The target is a bacterial cysteine dioxygenase: MGDPGLVEWRGAAVISDDLRQGPPMLRCLLKLLPHRDLYDPDADQVYMRRHYLFRSPFGGVFLHNIRTSDAGRDLHDHPWAFMSVLLKGGYVEQTPEGSRHIEAPAVTVHSPDDLHRIALENGEVWSLFIHGPRRQTWGFATDQGWVRHDEYDSDYTSVHRRSRGRP

The starting design is a 75-residue minibinder: MLSPIMRAILRLFYAAAKVLNPIAPDPDGLFPDDFDPDDDDDWAALFALFPDFDPNDPFGDDPFGEFADRYYRRR

Structure prediction before any mutation:
Amino acid sequence: MGDPGLVEWRGAAVISDDLRQGPPMLRCLLKLLPHRDLYDPDADQVYMRRHYLFRSPFGGVFLHNIRTSDAGRDLHDHPWAFMSVLLKGGYVEQTPEGSRHIEAPAVTVHSPDDLHRIALENGEVWSLFIHGPRRQTWGFATDQGWVRHDEYDSDYTSVHRRSRGRP
Amino acid sequence: MLSPIMRAILRLFYAAAKVLNPIAPDPDGLFPDDFDPDDDDDWAALFALFPDFDPNDPFGDDPFGEFADRYYRRR
Repeated sequence: MGDPGLVEWRGAAVISDDLRQGPPMLRCLLKLLPHRDLYDPDADQVYMRRHYLFRSPFGGVFLHNIRTSDAGRDLHDHPWAFMSVLLKGGYVEQTPEGSRHIEAPAVTVHSPDDLHRIALENGEVWSLFIHGPRRQTWGFATDQGWVRHDEYDSDYTSVHRRSRGRP
Repeated sequence: MLSPIMRAILRLFYAAAKVLNPIAPDPDGLFPDDFDPDDDDDWAALFALFPDFDPNDPFGDDPFGEFADRYYRRR
């Protein structure tokens, strides 16, 4: 088991500080299920925790706990169509057509090509995320054009070669 | 036999899939016309259409998962 990301994603991070700081009983129980932490590298903190309720080649269901706004400033698209069911909290969704305020309870539906960025307003957000089969790769719409996710540098449109250990 | 929690999750997925299909259509259709989302055997038959999918290890390799960790953890 030599993949540090896999261990960190499935178990080790769950055992760490969050469980020992006494979160609500439900939050503790959710940390025992498969999950992945998505980090904001600039703030060195988890911006979203994704709990995997169902995964398959034809779609899946995630429970998202979004703790900070999406990193970077550019809007992104998605590899699949999805429905988001906002259970708690609220956010501003930024799109090319403008911004809209969304507050629980709410449902939004998106095609893979929809561009957006989530900016939190008042604390963390909980949502169910239901997606269909993968249709495409995804990336970010920048002022220099669309950039695939694995080529994107959140320091805006700059390509940086200084990152150590980039796989 | 699906647990009550998993059955609820799959019913949610089924309902969402009906909404999502017009937006990103699956030309072959995922669900048969007579599919009953309350019938565990119908789900088992659906899962059997994907020979690389292991219903006993649904959390194995995650093709949807995770370039995002590489992106956000690094910067």

The site is a largely hydrophobic stretch of strands and loops. Binder helix 1 lies across target L53, F54, V61, M83, V109 and I130, while binder L30, L46, F47 and F50 gather around target F58. A long binder loop and helix 3 reach a more polar flank around target R36, Y52 and R55. All structures and outcomes here are computed, with no binding measurements behind them. Each change is to the binder and is compared with the parent sequence, meaning the best design so far.

Modelling R75K against the target places it level with the parent sequence. Neither side chain holds a steady contact from the binder's last position, and the charge is conserved. The pose shifts, dropping hydrogen bonds to target Y52 and R36 and packing against target W138, at no evident cost. The change is not kept.

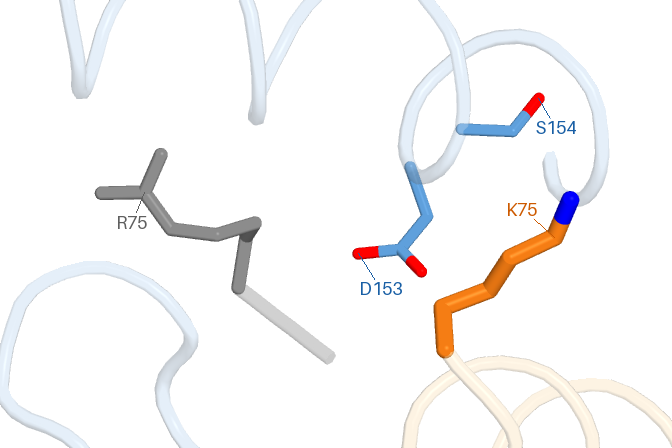
R75K near target D153 and S154, with the old binder overlaid on the new pose, the old side chain gray, the new one orange and target residues blue. The close-ups each come from a single predicted structure, whose polar contacts are dashed; some don't hold up in repeat predictions, and the text doesn't count them.

When I23L/F59Y is applied, binding should stay about the same. In helix 1, L23 settles against target V109 and S111, which isoleucine only grazes. In the loop, Y59 gives up phenylalanine's packing against target Y52, and a backbone hydrogen bond to target R36 also goes. Gain and loss may cancel, and the parent sequence stays.

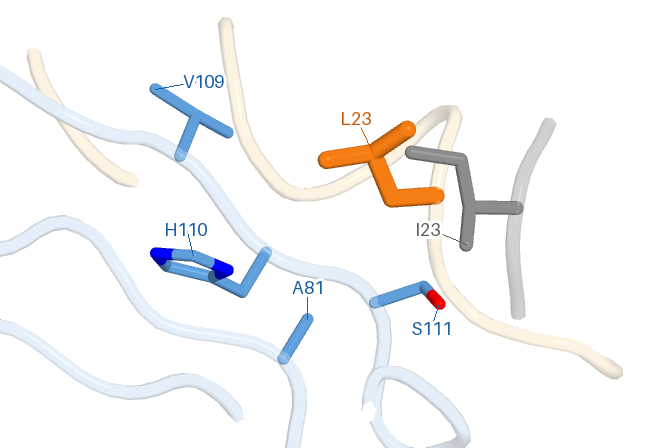
I23L beside target A81, V109, H110 and S111.

The binder is changed by F53Y, with no net effect predicted for binding. This loop ring still rests on target S56 and P57, though no longer on R55, which instead hydrogen bonds to the backbone of binder F59. Either aromatic seems to serve, and phenylalanine stays.

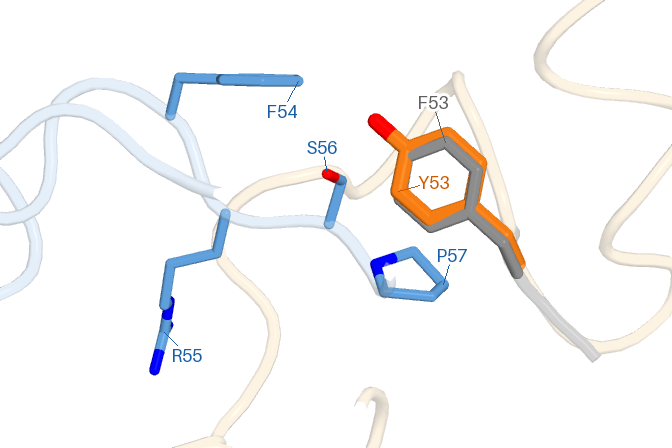
F53Y with target F54, R55, S56 and P57.

The prediction for R74I puts it on a par with the parent sequence. Binder R74, in the tail, only brushes target P41 and P167, and isoleucine finds no lasting partner. A hydrophobic side chain presumably offers little with nothing to bury against. It is not carried forward.

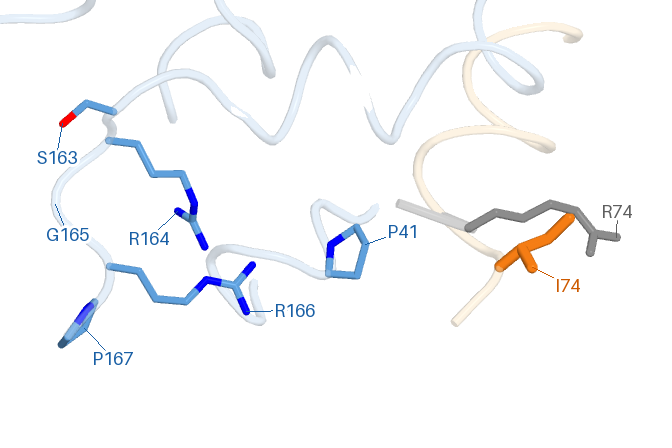
R74I with target P41 and the stretch from S163 to P167.

With F53R/E66L, binding should weaken. Of the packing that binder F53 makes with target R55, S56 and P57, arginine keeps only P57. Leucine at 66 loses glutamate's faint contact with target R36, and the loop lets go of target Y52. Removing a ring and making the loop more positive near target arginines could both hurt, and the pair is dropped.

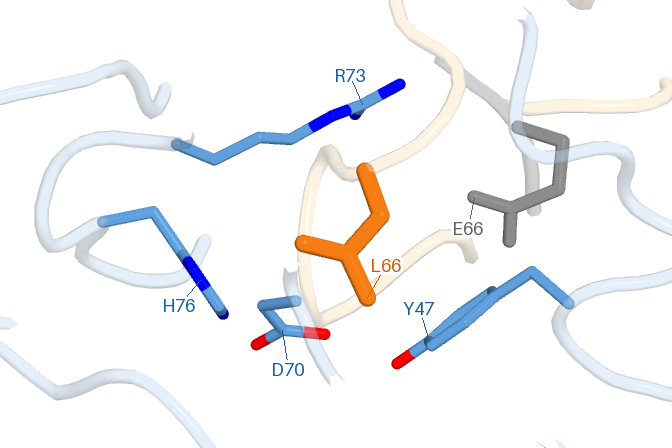
E66L with target Y47, D70, R73 and H76, the old binder overlaid on the new pose.

The next design carries L30E/E66Y, and what follows is a large predicted impairment. In the parent sequence, loop residue L30 leans on target F58 and E66 lies at the edge of target R36. The new design has no reliable pose, so its contacts cannot be read. A carboxylate in the hydrophobic cluster around target F58 is a plausible cause, though the pair does not isolate it. Neither change is kept.

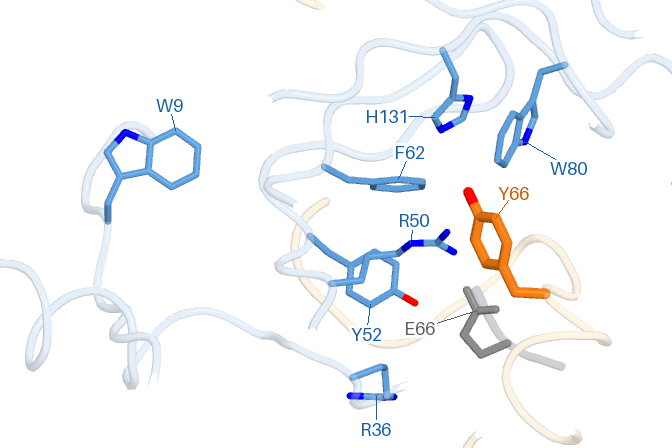
E66Y among target residues including R36, R50, Y52 and F62.

Modelling places L30Y/F59Y far below the parent sequence. These changes replace the side chains lying against target F58 and Y52 respectively, and again no trustworthy pose emerges. Since F59Y is tolerated alongside I23L, suspicion falls on position 30, where tyrosine may be too bulky or too polar. The parent sequence stands.

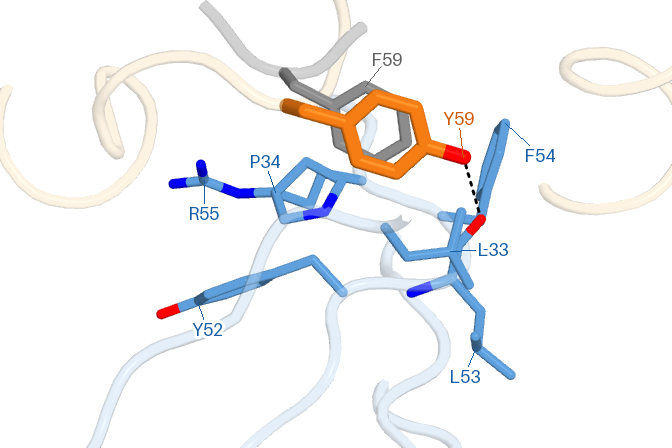
F59Y with target L33, P34 and Y52 through R55.

When A17M is applied, binding should strengthen. Alanine at this helix 1 position has no steady contact, whereas methionine reaches target H131 and G132. Its long, flexible, nonpolar side chain probably fills space that a methyl group leaves empty. The gain comes even though the shifted pose separates binder L20 from target H131 and loses the loop's hydrogen bonds to target Y52 and R36. The A17M design becomes the parent sequence.

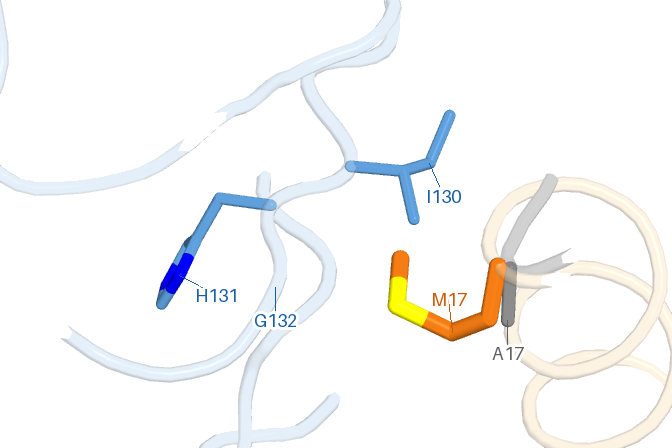
A17M next to target I130, H131 and G132.

The binder is now changed by F59Y alone, and no net effect is expected. In the current pose, binder F59 sits against target P34, while tyrosine merely skims target R55. Losing that packing appears cheap, which further implicates position 30 in the L30Y/F59Y result. F59 is retained.

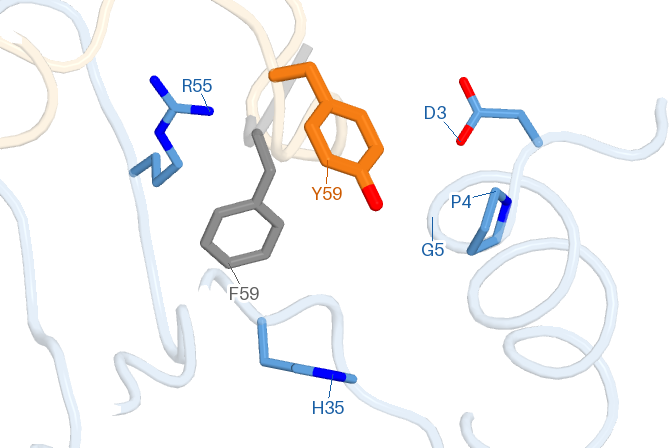
F59Y with target D3, P4, G5, H35 and R55, the old binder overlaid on the new pose.

L12K/E66S is predicted to fall below the parent sequence. Binder L12 in helix 1 lies against target I130, and lysine loses that contact. Position 66 goes from no steady contact to a glancing one with target R36. The likelier culprit is a charge replacing leucine on the hydrophobic face, and a new contact between binder P27 and target R135 does not make up the loss. The pair is discarded.

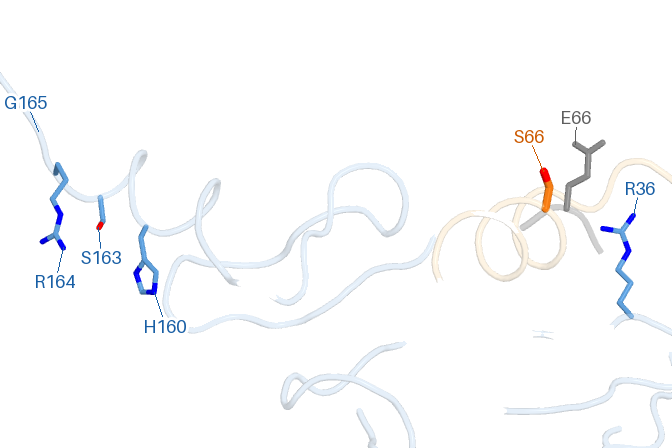
E66S with target R36, H160, S163, R164 and G165.

Once L20P is introduced, the hold on the target should weaken. Leucine covers target A81, F82 and V109, proline holds none of them, and binder M17 also slips off target H131. Proline lacks the backbone NH a helix needs, so it may distort helix 1 as well. Hydrogen bonds regained with target R55 and Y52 do not compensate, and L20 stays.

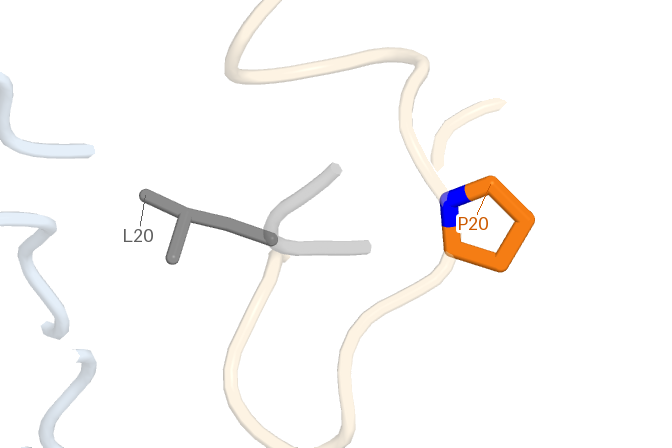
L20P with the old binder overlaid on the new pose and no target residue close enough to draw.

With the change Y71F, predicted binding is essentially unaltered. The helix 3 tyrosine touches target F140, while phenylalanine has no stable contact in the shifted pose. Binder F53 picks up target F54, so either that offsets the loss or the old contact is worth little. The parent sequence stays.

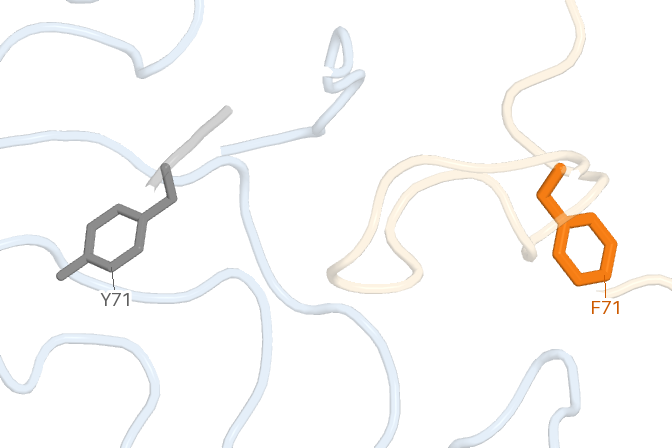
Y71F, the old binder superimposed on the new pose, with no target residue in drawing range.

Modelling E66S/Y72Q places it level with the parent sequence. Position 66 has no steady contact either way, and glutamine loses the packing of binder Y72 against target L38 and Y47, which suggests that helix 3 contributes modestly in this pose. The pair is not kept, but tolerance of E66S here points to L12K as the trouble in L12K/E66S.

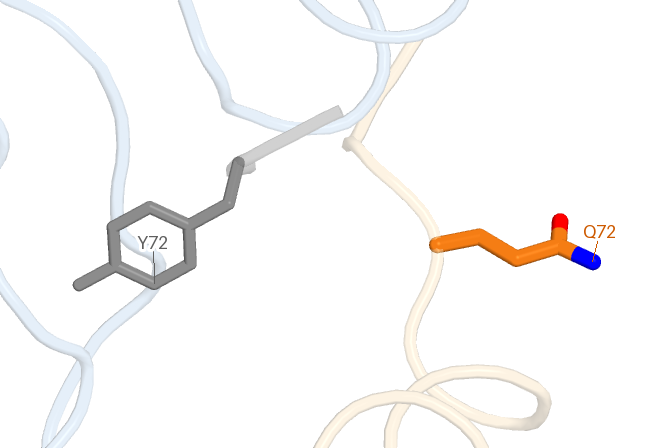
Y72Q, the old binder laid over the new pose, with no target residue near enough to show.

When P63D/R70D is applied, binding should strengthen. In the loop, D63 lightly touches target R55, where proline has no steady contact, and neighbouring binder F64 now lies against that arginine. In helix 3, R70 grazes target D150, while D70 has no steady partner. Binder F13 loses target G60. These small differences do not fully explain the gain. Added negative charge may suit this arginine-rich flank, or removing proline may let the loop settle. Both changes enter the parent sequence.

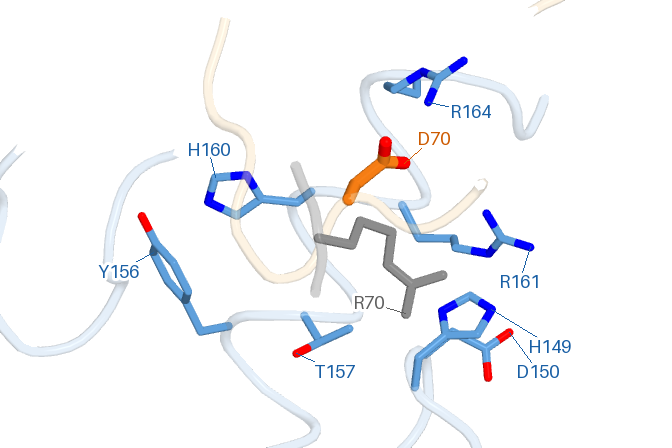
R70D with target residues including H149, D150, Y156, R161 and R164.

The binder is changed by N21D/I23V, and what follows is a predicted enhancement. Position 21 in helix 1 makes no lasting contact before or after, and the smaller V23 keeps target V109 while releasing S111. Farther away, binder F53 gains target F54, and the backbone of binder F59 hydrogen bonds to target R55. The local contacts do not account for the result, so the effect may be indirect, and neither change can take sole credit. Both are carried forward.

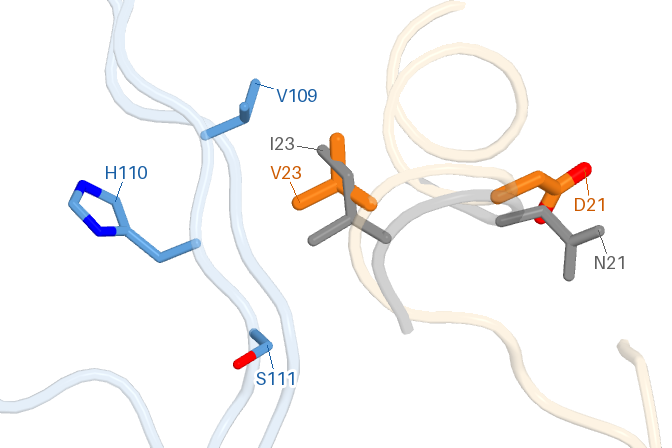
I23V and N21D with target V109, H110 and S111.

The prediction for L30S puts it far below the parent sequence. Leucine spans target F58 and P133, and the small, polar serine holds neither. As the pose shifts, binder A24 loses its packing against target S111 and its backbone hydrogen bond to target R135, and binder L12 leaves target L128. This single change isolates position 30, and with the glutamate and tyrosine designs it suggests that leucine anchors the loop through both its shape and its hydrophobicity. L30 stays.

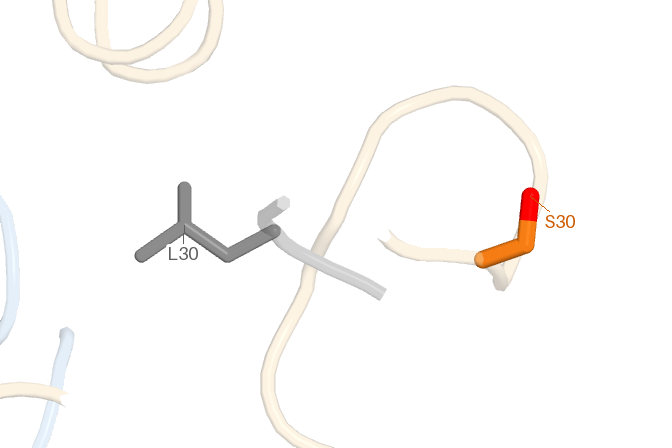
L30S with the old binder overlaid on the new pose and no target residue within drawing distance.

The best design overall is A17M/N21D/I23V/P63D/R70D, which has a confidently modelled interface and is predicted to bind far better than the start: MLSPIMRAILRLFYAAMKVLDPVAPDPDGLFPDDFDPDDDDDWAALFALFPDFDPNDPFGDDDFGEFADDYYRRR

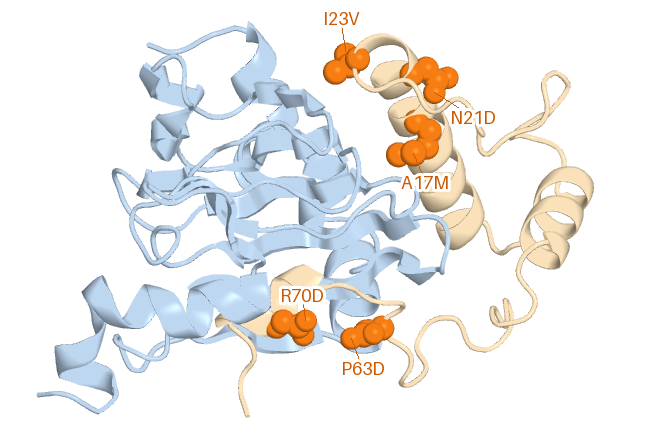
The whole final complex, with the target pale blue, the binder pale orange and side chains that differ from the start as orange spheres.

For this target, the predictions favor a continuous nonpolar face on binder helix 1. I9, L12, F13, A16 and L20 cover the surface running from target F54 and V61 to M83, V109 and I130, and a methionine at binder 17 extends it to target H131 and G132. They most clearly favor leucine at binder 30, which joins L46, F47 and F50 around target F58. An aromatic ring at binder 53 appears to suit target S56 and P57.

They also favor aspartates at binder 63 and 70, and aspartate at 21 with valine at 23, although that evidence comes only in pairs. Binder positions 59, 71, 72, 74 and 75 tolerate the changes tried in earlier poses, but F59, Y71 and Y72 pack extensively in the final model and may be less forgiving there. What the predictions argue against is a polar or charged replacement for L30, proline at 20 in helix 1 and, less certainly, a positive charge in place of the hydrophobic side chains at 12 and 53.